# An antibody Fv against a Bacillota dihydroorotate dehydrogenase

The binder covers a patch of helices and adjoining loops on a dihydroorotate dehydrogenase sequence from Bacillota. The patch combines hydrophobic side chains, including methionine, leucine and isoleucine, with charged glutamate, aspartate and lysine. Every structure and binding outcome here is computed, and nothing has been measured.

Target: MSVFVVGGDRIQTIKENLKEMGFNKISHVTGRRTRHRKIQVPTNTDLVLILTDYVGHTVVESIKEQSKSQNTRIVYSRRAWTSIEKTLKNTIGEN

Starting Fv: VH: QVQLVQSGAEVKKPGASVKVSCKAFGYILRYSLIHWVRQAPGQGLEWVGWIFRYFGVTNYAQKFQGRVTMTRDTSISTAYMELSRLRSDDTAVYYCARSELYQLYLGIWGQGTMVTVSS VL: DIQMTQSPSSVSASVGDRVTIACRASESVGDKLNWYQQRPGKAPQLLIYAASTLQSGVPSRFSGSGSGTDFTLTINSLQPEDFATYYCQQSASRSWTFGGGTKLEIK

Predicted starting complex, target first:
Amino acid sequence: MSVFVVGGDRIQTIKENLKEMGFNKISHVTGRRTRHRKIQVPTNTDLVLILTDYVGHTVVESIKEQSKSQNTRIVYSRRAWTSIEKTLKNTIGEN
Amino acid sequence: QVQLVQSGAEVKKPGASVKVSCKAFGYILRYSLIHWVRQAPGQGLEWVGWIFRYFGVTNYAQKFQGRVTMTRDTSISTAYMELSRLRSDDTAVYYCARSELYQLYLGIWGQGTMVTVSS
Amino acid sequence: DIQMTQSPSSVSASVGDRVTIACRASESVGDKLNWYQQRPGKAPQLLIYAASTLQSGVPSRFSGSGSGTDFTLTINSLQPEDFATYYCQQSASRSWTFGGGTKLEIK
Repeated sequence: MSVFVVGGDRIQTIKENLKEMGFNKISHVTGRRTRHRKIQVPTNTDLVLILTDYVGHTVVESIKEQSKSQNTRIVYSRRAWTSIEKTLKNTIGEN
Repeated sequence: QVQLVQSGAEVKKPGASVKVSCKAFGYILRYSLIHWVRQAPGQGLEWVGWIFRYFGVTNYAQKFQGRVTMTRDTSISTAYMELSRLRSDDTAVYYCARSELYQLYLGIWGQGTMVTVSS
Repeated sequence: DIQMTQSPSSVSASVGDRVTIACRASESVGDKLNWYQQRPGKAPQLLIYAASTLQSGVPSRFSGSGSGTDFTLTINSLQPEDFATYYCQQSASRSWTFGGGTKLEIK
């Protein structure tokens, strides 16, 4: 699966852990310094991971609109891996 | 290199239970799912379900709900599939296979375990 | 459950031929479609995932295409070692399902 990570400056450890979970495409943008800049969700994105500590409300709403047209799932977490891990494990258990 | 090694062939009578093991050798990722897939003689592949190795969460195909139990022992890197109330049409080779949590394919397979159910 | 229908159920071909195998899903699976090869007496092996991505080590004569409900596996320049049964499999739903298989026999 592919994941688009939004927020954070340096996410190398997060990327490594996402690869261990089985994601084979990992894209990342920082959202904090470019609040006004339009963030584009890559085509064929299966999951968007928003790091809530680093992303403004306006950016979140833009991503929601883009993801709606693509039927892309969005999940929200704090940057800490323990929070991301819990979110992603709970997501696979949801049906 | 990861390898999955399964327990040996089993012969059972109708109404009995069978428990097949699948031991992982090599580097094992924290988020591994162990799937079980069976194949009756001369037939196609049939997905039975998976167990999340780390927390023991399971997901079974509806056909097997109520008859299958998947467990694991992380201390010996082994997953188990138990099938109860066996019938002759449960005769099959049972494979274990591995995926990661968000890896939507089966890249590594065990050698298979033949389970024969006969009167 | 999503039903996966493969056609043909068997095919006879010669070394060097181009062979195509079809797989149809009863509802859209997006690109969550995999292909496996099973040689006689062996466990299945992954060939293609995400409809068209070759697994590492798989020869380039294998290719996959399609999305949604209609998918194909193509083998260009068939080799003697390609004698096997081929399965498609969807992983889009919580319950994974395989196609019925296509047996490829070398003339």

HC and LC mark the binder's heavy and light chains, each numbered sequentially. At the start, HC CDR1 lies against target E20, M21, W81 and E85, HC CDR2 meets target K89, and HC CDR3 covers target M1, M21 to F23, L88 and I92. The LC reaches target D46 and N95. Each mutant is made from, and compared with, the best design so far, called the template.

## HC CDR1 and CDR2 at the helices

The HC Y31W mutant's predicted affinity is far lower than the template's. The tyrosine packs against target E20, M21, W81 and E85 and hydrogen-bonds to the last two. The mutant cannot be placed reliably, so its contacts are unknown, but tryptophan probably cannot reproduce that fit with a larger ring and no hydroxyl.

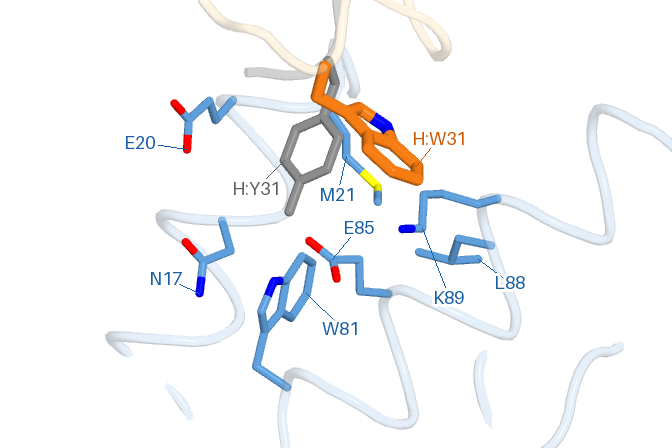
HC Y31W is laid onto the template's pose, with the old side chain gray, the new one orange, and target residues including E20, M21, W81 and E85 blue. Dashes in these pictures mark polar contacts in a single prediction; some don't hold up in repeat predictions, and the text doesn't count them.

The modelled interaction of the HC Y54K mutant gains strength over the template. Tyrosine makes no lasting contact here, whereas lysine forms a salt bridge with target E85, the likely source of the gain. Among other shifts, HC F52 moves from target K89 to I92. This mutant becomes the template.

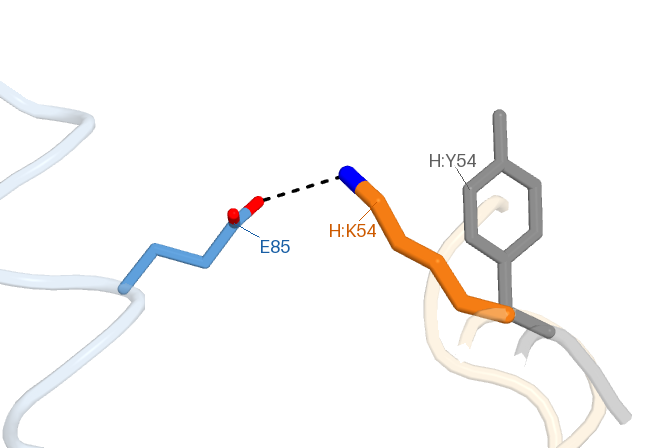
HC Y54K is shown with target E85.

## LC CDR3 at the target's C-terminus

Benchmarked against the template, LC S93T ranks about equally for predicted binding. Serine and threonine both only graze target N95, so the extra methyl group appears to have little to work with. The template stays.

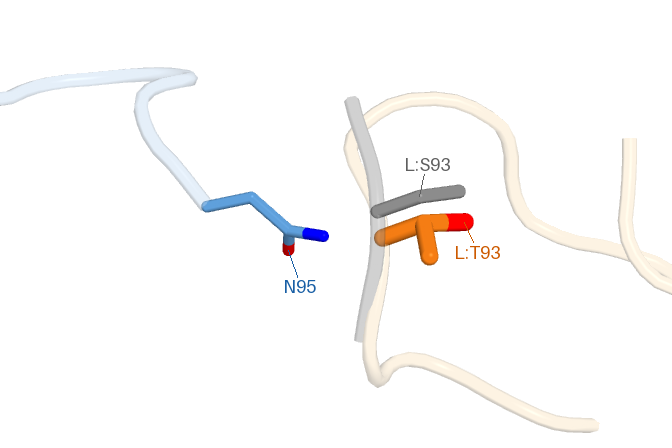
LC S93T is shown with target N95.

Consider LC A92H, which tends to leave predicted binding alone. Despite its size, histidine merely brushes target N95, as alanine does, and it is not kept.

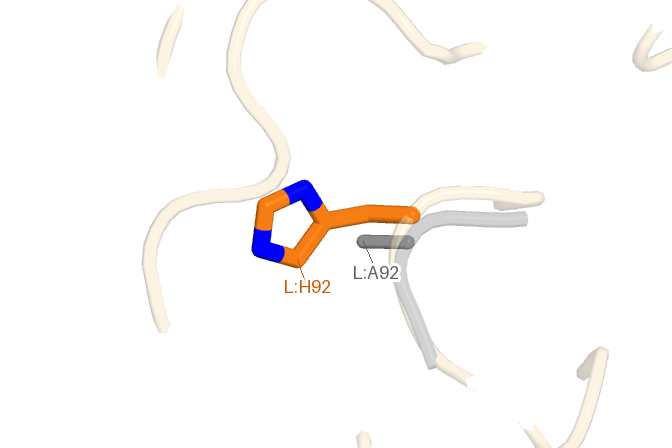
LC A92H is shown with no target residue close enough to draw.

## HC residues near the charged side chains

HC R30W, within CDR1, is predicted to disfavor binding strongly. Arginine hydrogen-bonds to target N17 and engages target E20 through a salt bridge, packing and a backbone hydrogen bond. The mutant has no dependable pose, plausibly because a neutral, bulky ring cannot replace that charge pairing.

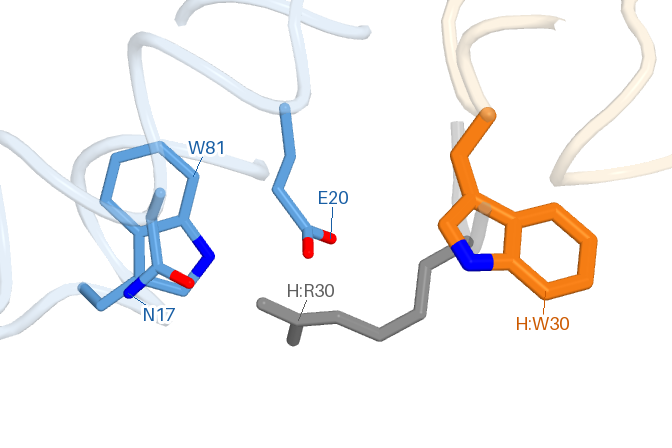
HC R30W is shown with target N17, E20 and W81.

Seemingly, the HC V57Q mutant's computed affinity is higher than the template's. In CDR2, valine skims target K89, and glutamine skims both K89 and I92. HC F52 returns from target I92 to K89, while HC Y102 gains packing against target I92 and loses a hydrogen bond to T91. These small exchanges do not clearly explain the gain. The mutation is carried forward.

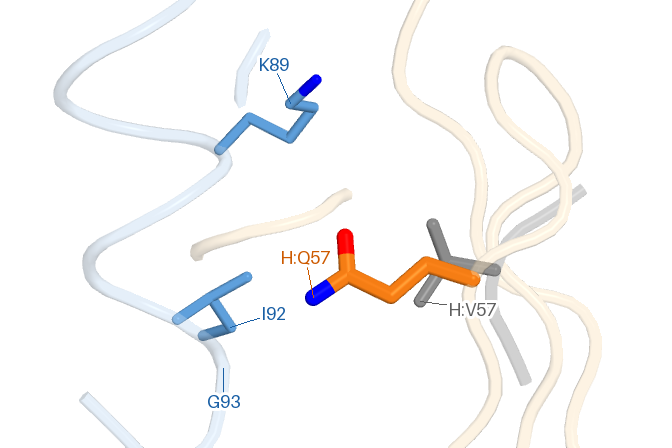
HC V57Q is shown with target K89, I92 and G93.

## The CDR3 loops

The modelled interaction of the HC L101F mutant loses strength against the template. Leucine packs against target M21 and I92. Phenylalanine retains the I92 contact and the main-chain hydrogen bond to M21, but packs against L88 in place of M21. HC F52 and HC Y102 also lose packing contacts, suggesting that the rigid ring disturbs its neighbors.

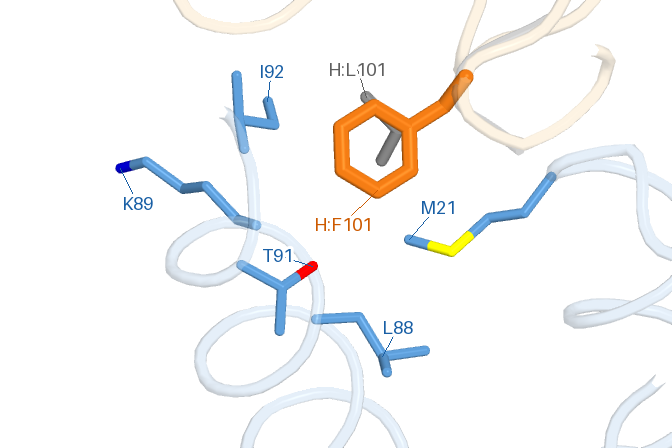
HC L101F is shown with target M21, L88 and I92.

Set against the template, HC E100L ranks higher for predicted binding. Glutamate contacts only target G22, while leucine also reaches M21, and HC Q103 now meets G22 too. A nonpolar side chain probably suits the methionine better, even though HC L29 and HC R30 give up some contact with target E20. This mutant is the new template.

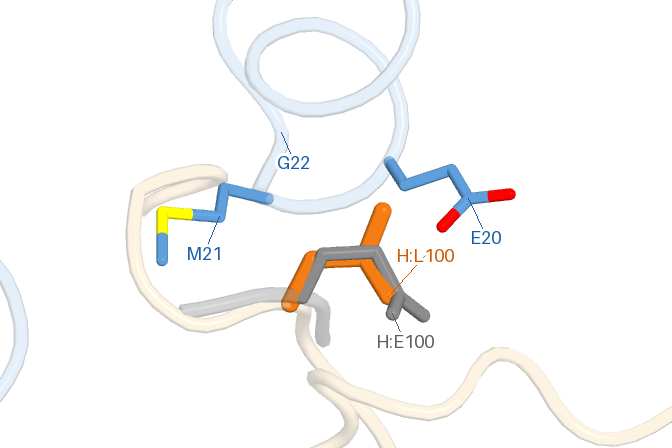
HC E100L is shown with target E20, M21 and G22.

Now take HC L101M, which leaves computed binding about where it is. Methionine preserves leucine's contacts with target M21 and I92 and adds L88. Its flexibility may let it stay against M21 where phenylalanine does not. Leucine remains in the template.

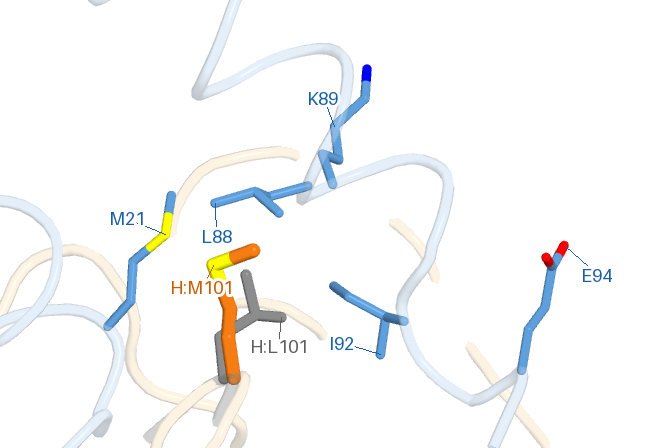
HC L101M is shown with target M21, L88 and I92.

LC R94S has a roughly neutral influence on predicted binding. Arginine rests against target G93 and hydrogen-bonds to its backbone, whereas serine contacts N95. The exchange appears even, and arginine stays.

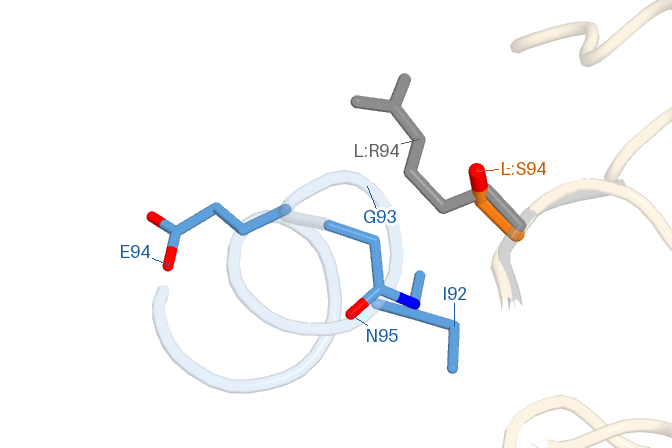
LC R94S is shown with target I92, G93, E94 and N95.

The HC Y102N mutant's expected affinity is far below the template's. Tyrosine lies among target M1, M21, F23, L88 and I92 and hydrogen-bonds to the L88 backbone. Asparagine keeps main-chain bonding to M21 and adds it to M1, but packs only against M1, G22 and F23. It is probably too short and polar for this hydrophobic site.

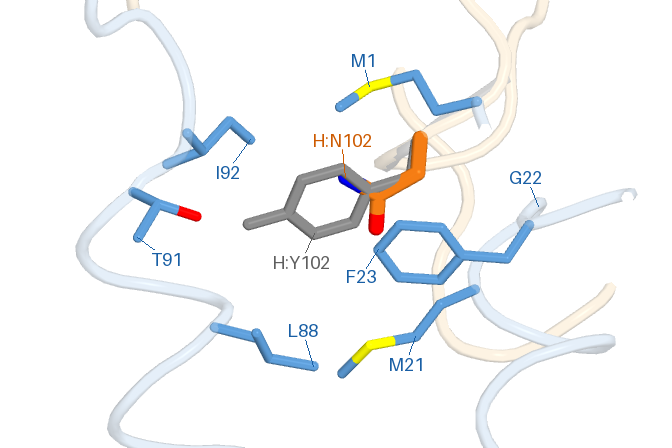
HC Y102N is shown with target M1, M21, F23, L88 and I92.

## The HC aromatic positions and the interface rim

The modelled interaction of the HC Y31V mutant loses much of the template's strength. No trustworthy pose emerges, but valine presumably cannot span target E20, M21, W81 and E85, and its side chain cannot hydrogen-bond. Together with the tryptophan result, this suggests a need for tyrosine's particular shape and chemistry.

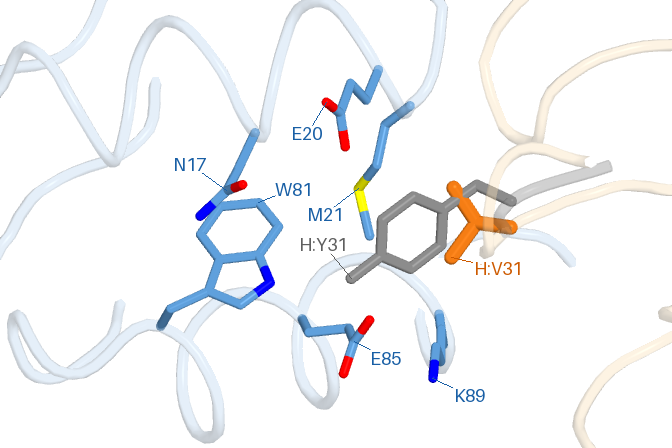
HC Y31V is shown with target E20, M21, W81 and E85.

Compared with the template, HC Y102F ranks about equally for predicted binding. Phenylalanine keeps all of tyrosine's packing partners but lacks the hydrogen bond to target L88. The ring therefore seems to matter more than the hydroxyl. The template keeps tyrosine.

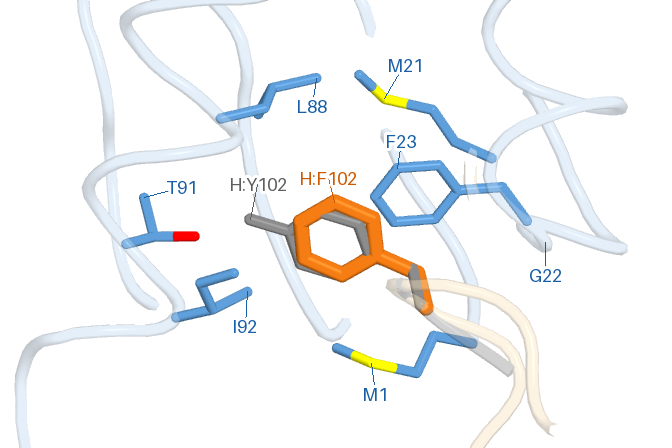
HC Y102F is shown with target M1, M21, F23, L88 and I92.

Consider HC F55D in CDR2, which hardly changes predicted binding. Packing against target E85 and K89 gives way to a salt bridge with K89, and HC Q57 gains a hydrogen bond to the same lysine. Polar contacts apparently compensate for the ring, but the mutation is not adopted.

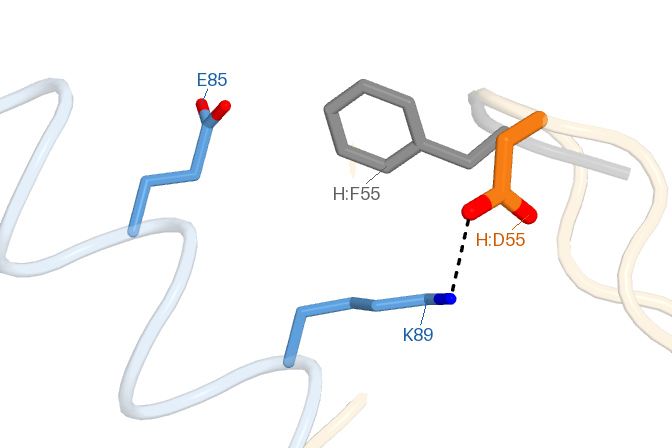
HC F55D is shown with target E85 and K89.

LC R94L, within CDR3, has little influence on modelled binding. Leucine loses the hydrogen bond to target G93, packs against both G93 and N95, and forms a main-chain hydrogen bond with N95. This position seems tolerant, and the template is unchanged.

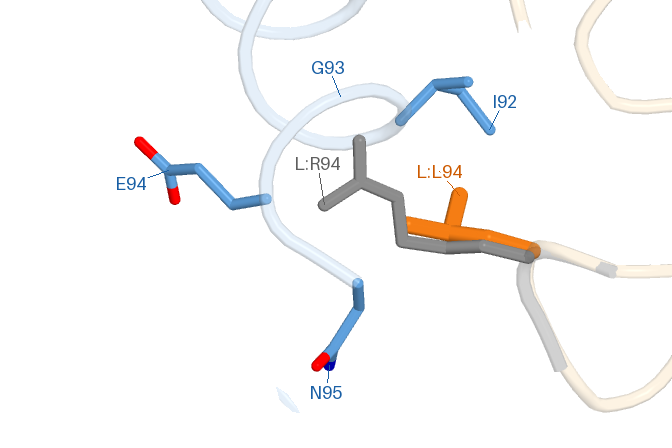
LC R94L is shown with target I92, G93, E94 and N95.

The HC Y102I mutant's computed affinity is far lower than the template's. Isoleucine still touches target M1, M21, F23 and I92 and adds G22, but no longer reaches L88. HC W50 also loses target I92, and HC L104 loses target M1. Since asparagine likewise misses L88 while phenylalanine reaches it, this CDR3 position seems to need an aromatic ring's length and shape.

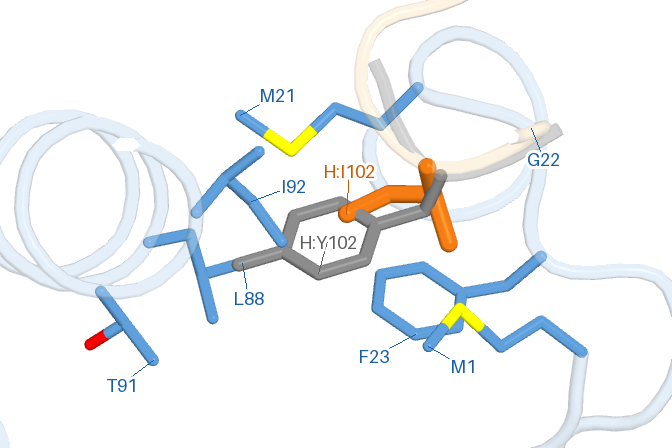
HC Y102I is shown with target M1, M21, F23, L88 and I92.

The modelled interaction of the HC Y27F mutant keeps roughly the template's strength. This CDR1 tyrosine only grazes target E20, and phenylalanine makes no persistent contact, so the hydroxyl probably contributes little. The mutation is not kept.

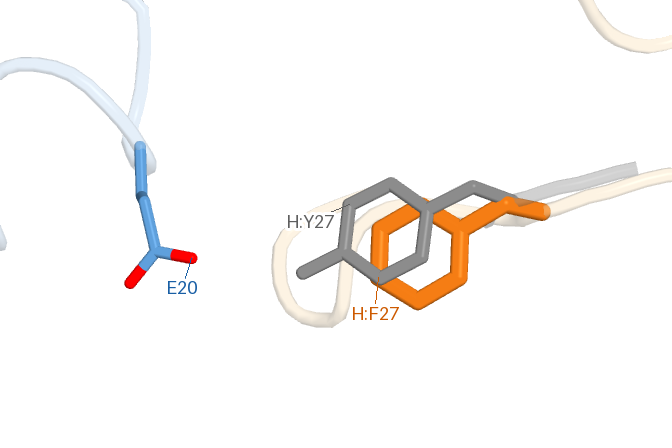
HC Y27F is shown with target E20.

## The whole interface

The best design carries HC Y54K, HC V57Q and HC E100L, and ranks far above the start for predicted binding.

Final Fv: VH: QVQLVQSGAEVKKPGASVKVSCKAFGYILRYSLIHWVRQAPGQGLEWVGWIFRKFGQTNYAQKFQGRVTMTRDTSISTAYMELSRLRSDDTAVYYCARSLLYQLYLGIWGQGTMVTVSS VL: DIQMTQSPSSVSASVGDRVTIACRASESVGDKLNWYQQRPGKAPQLLIYAASTLQSGVPSRFSGSGSGTDFTLTINSLQPEDFATYYCQQSASRSWTFGGGTKLEIK

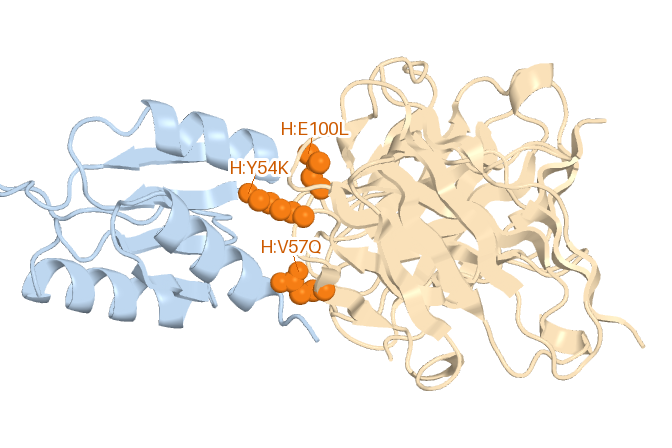
The final complex is shown with the target pale blue, the binder pale orange, and side chains that differ from the start as orange spheres.

The predictions favor an interface carried by the HC. In CDR1, they favor arginine at HC 30 facing target N17 and E20, and tyrosine at HC 31 bonding to target W81 and E85. In CDR3, they favor leucine at HC 100, leucine or methionine at HC 101, and tyrosine or phenylalanine at HC 102, covering the hydrophobic surface around target M21 and L88. In CDR2, they favor lysine at HC 54 opposite target E85 and, for less clear reasons, glutamine at HC 57.

HC 27, HC 55 and LC 92 to 94 tolerate the mutations tried without a predicted gain. The changes that the predictions advise against are tryptophan at HC 30, tryptophan or valine at HC 31, phenylalanine at HC 101, and smaller, nonaromatic side chains at HC 102.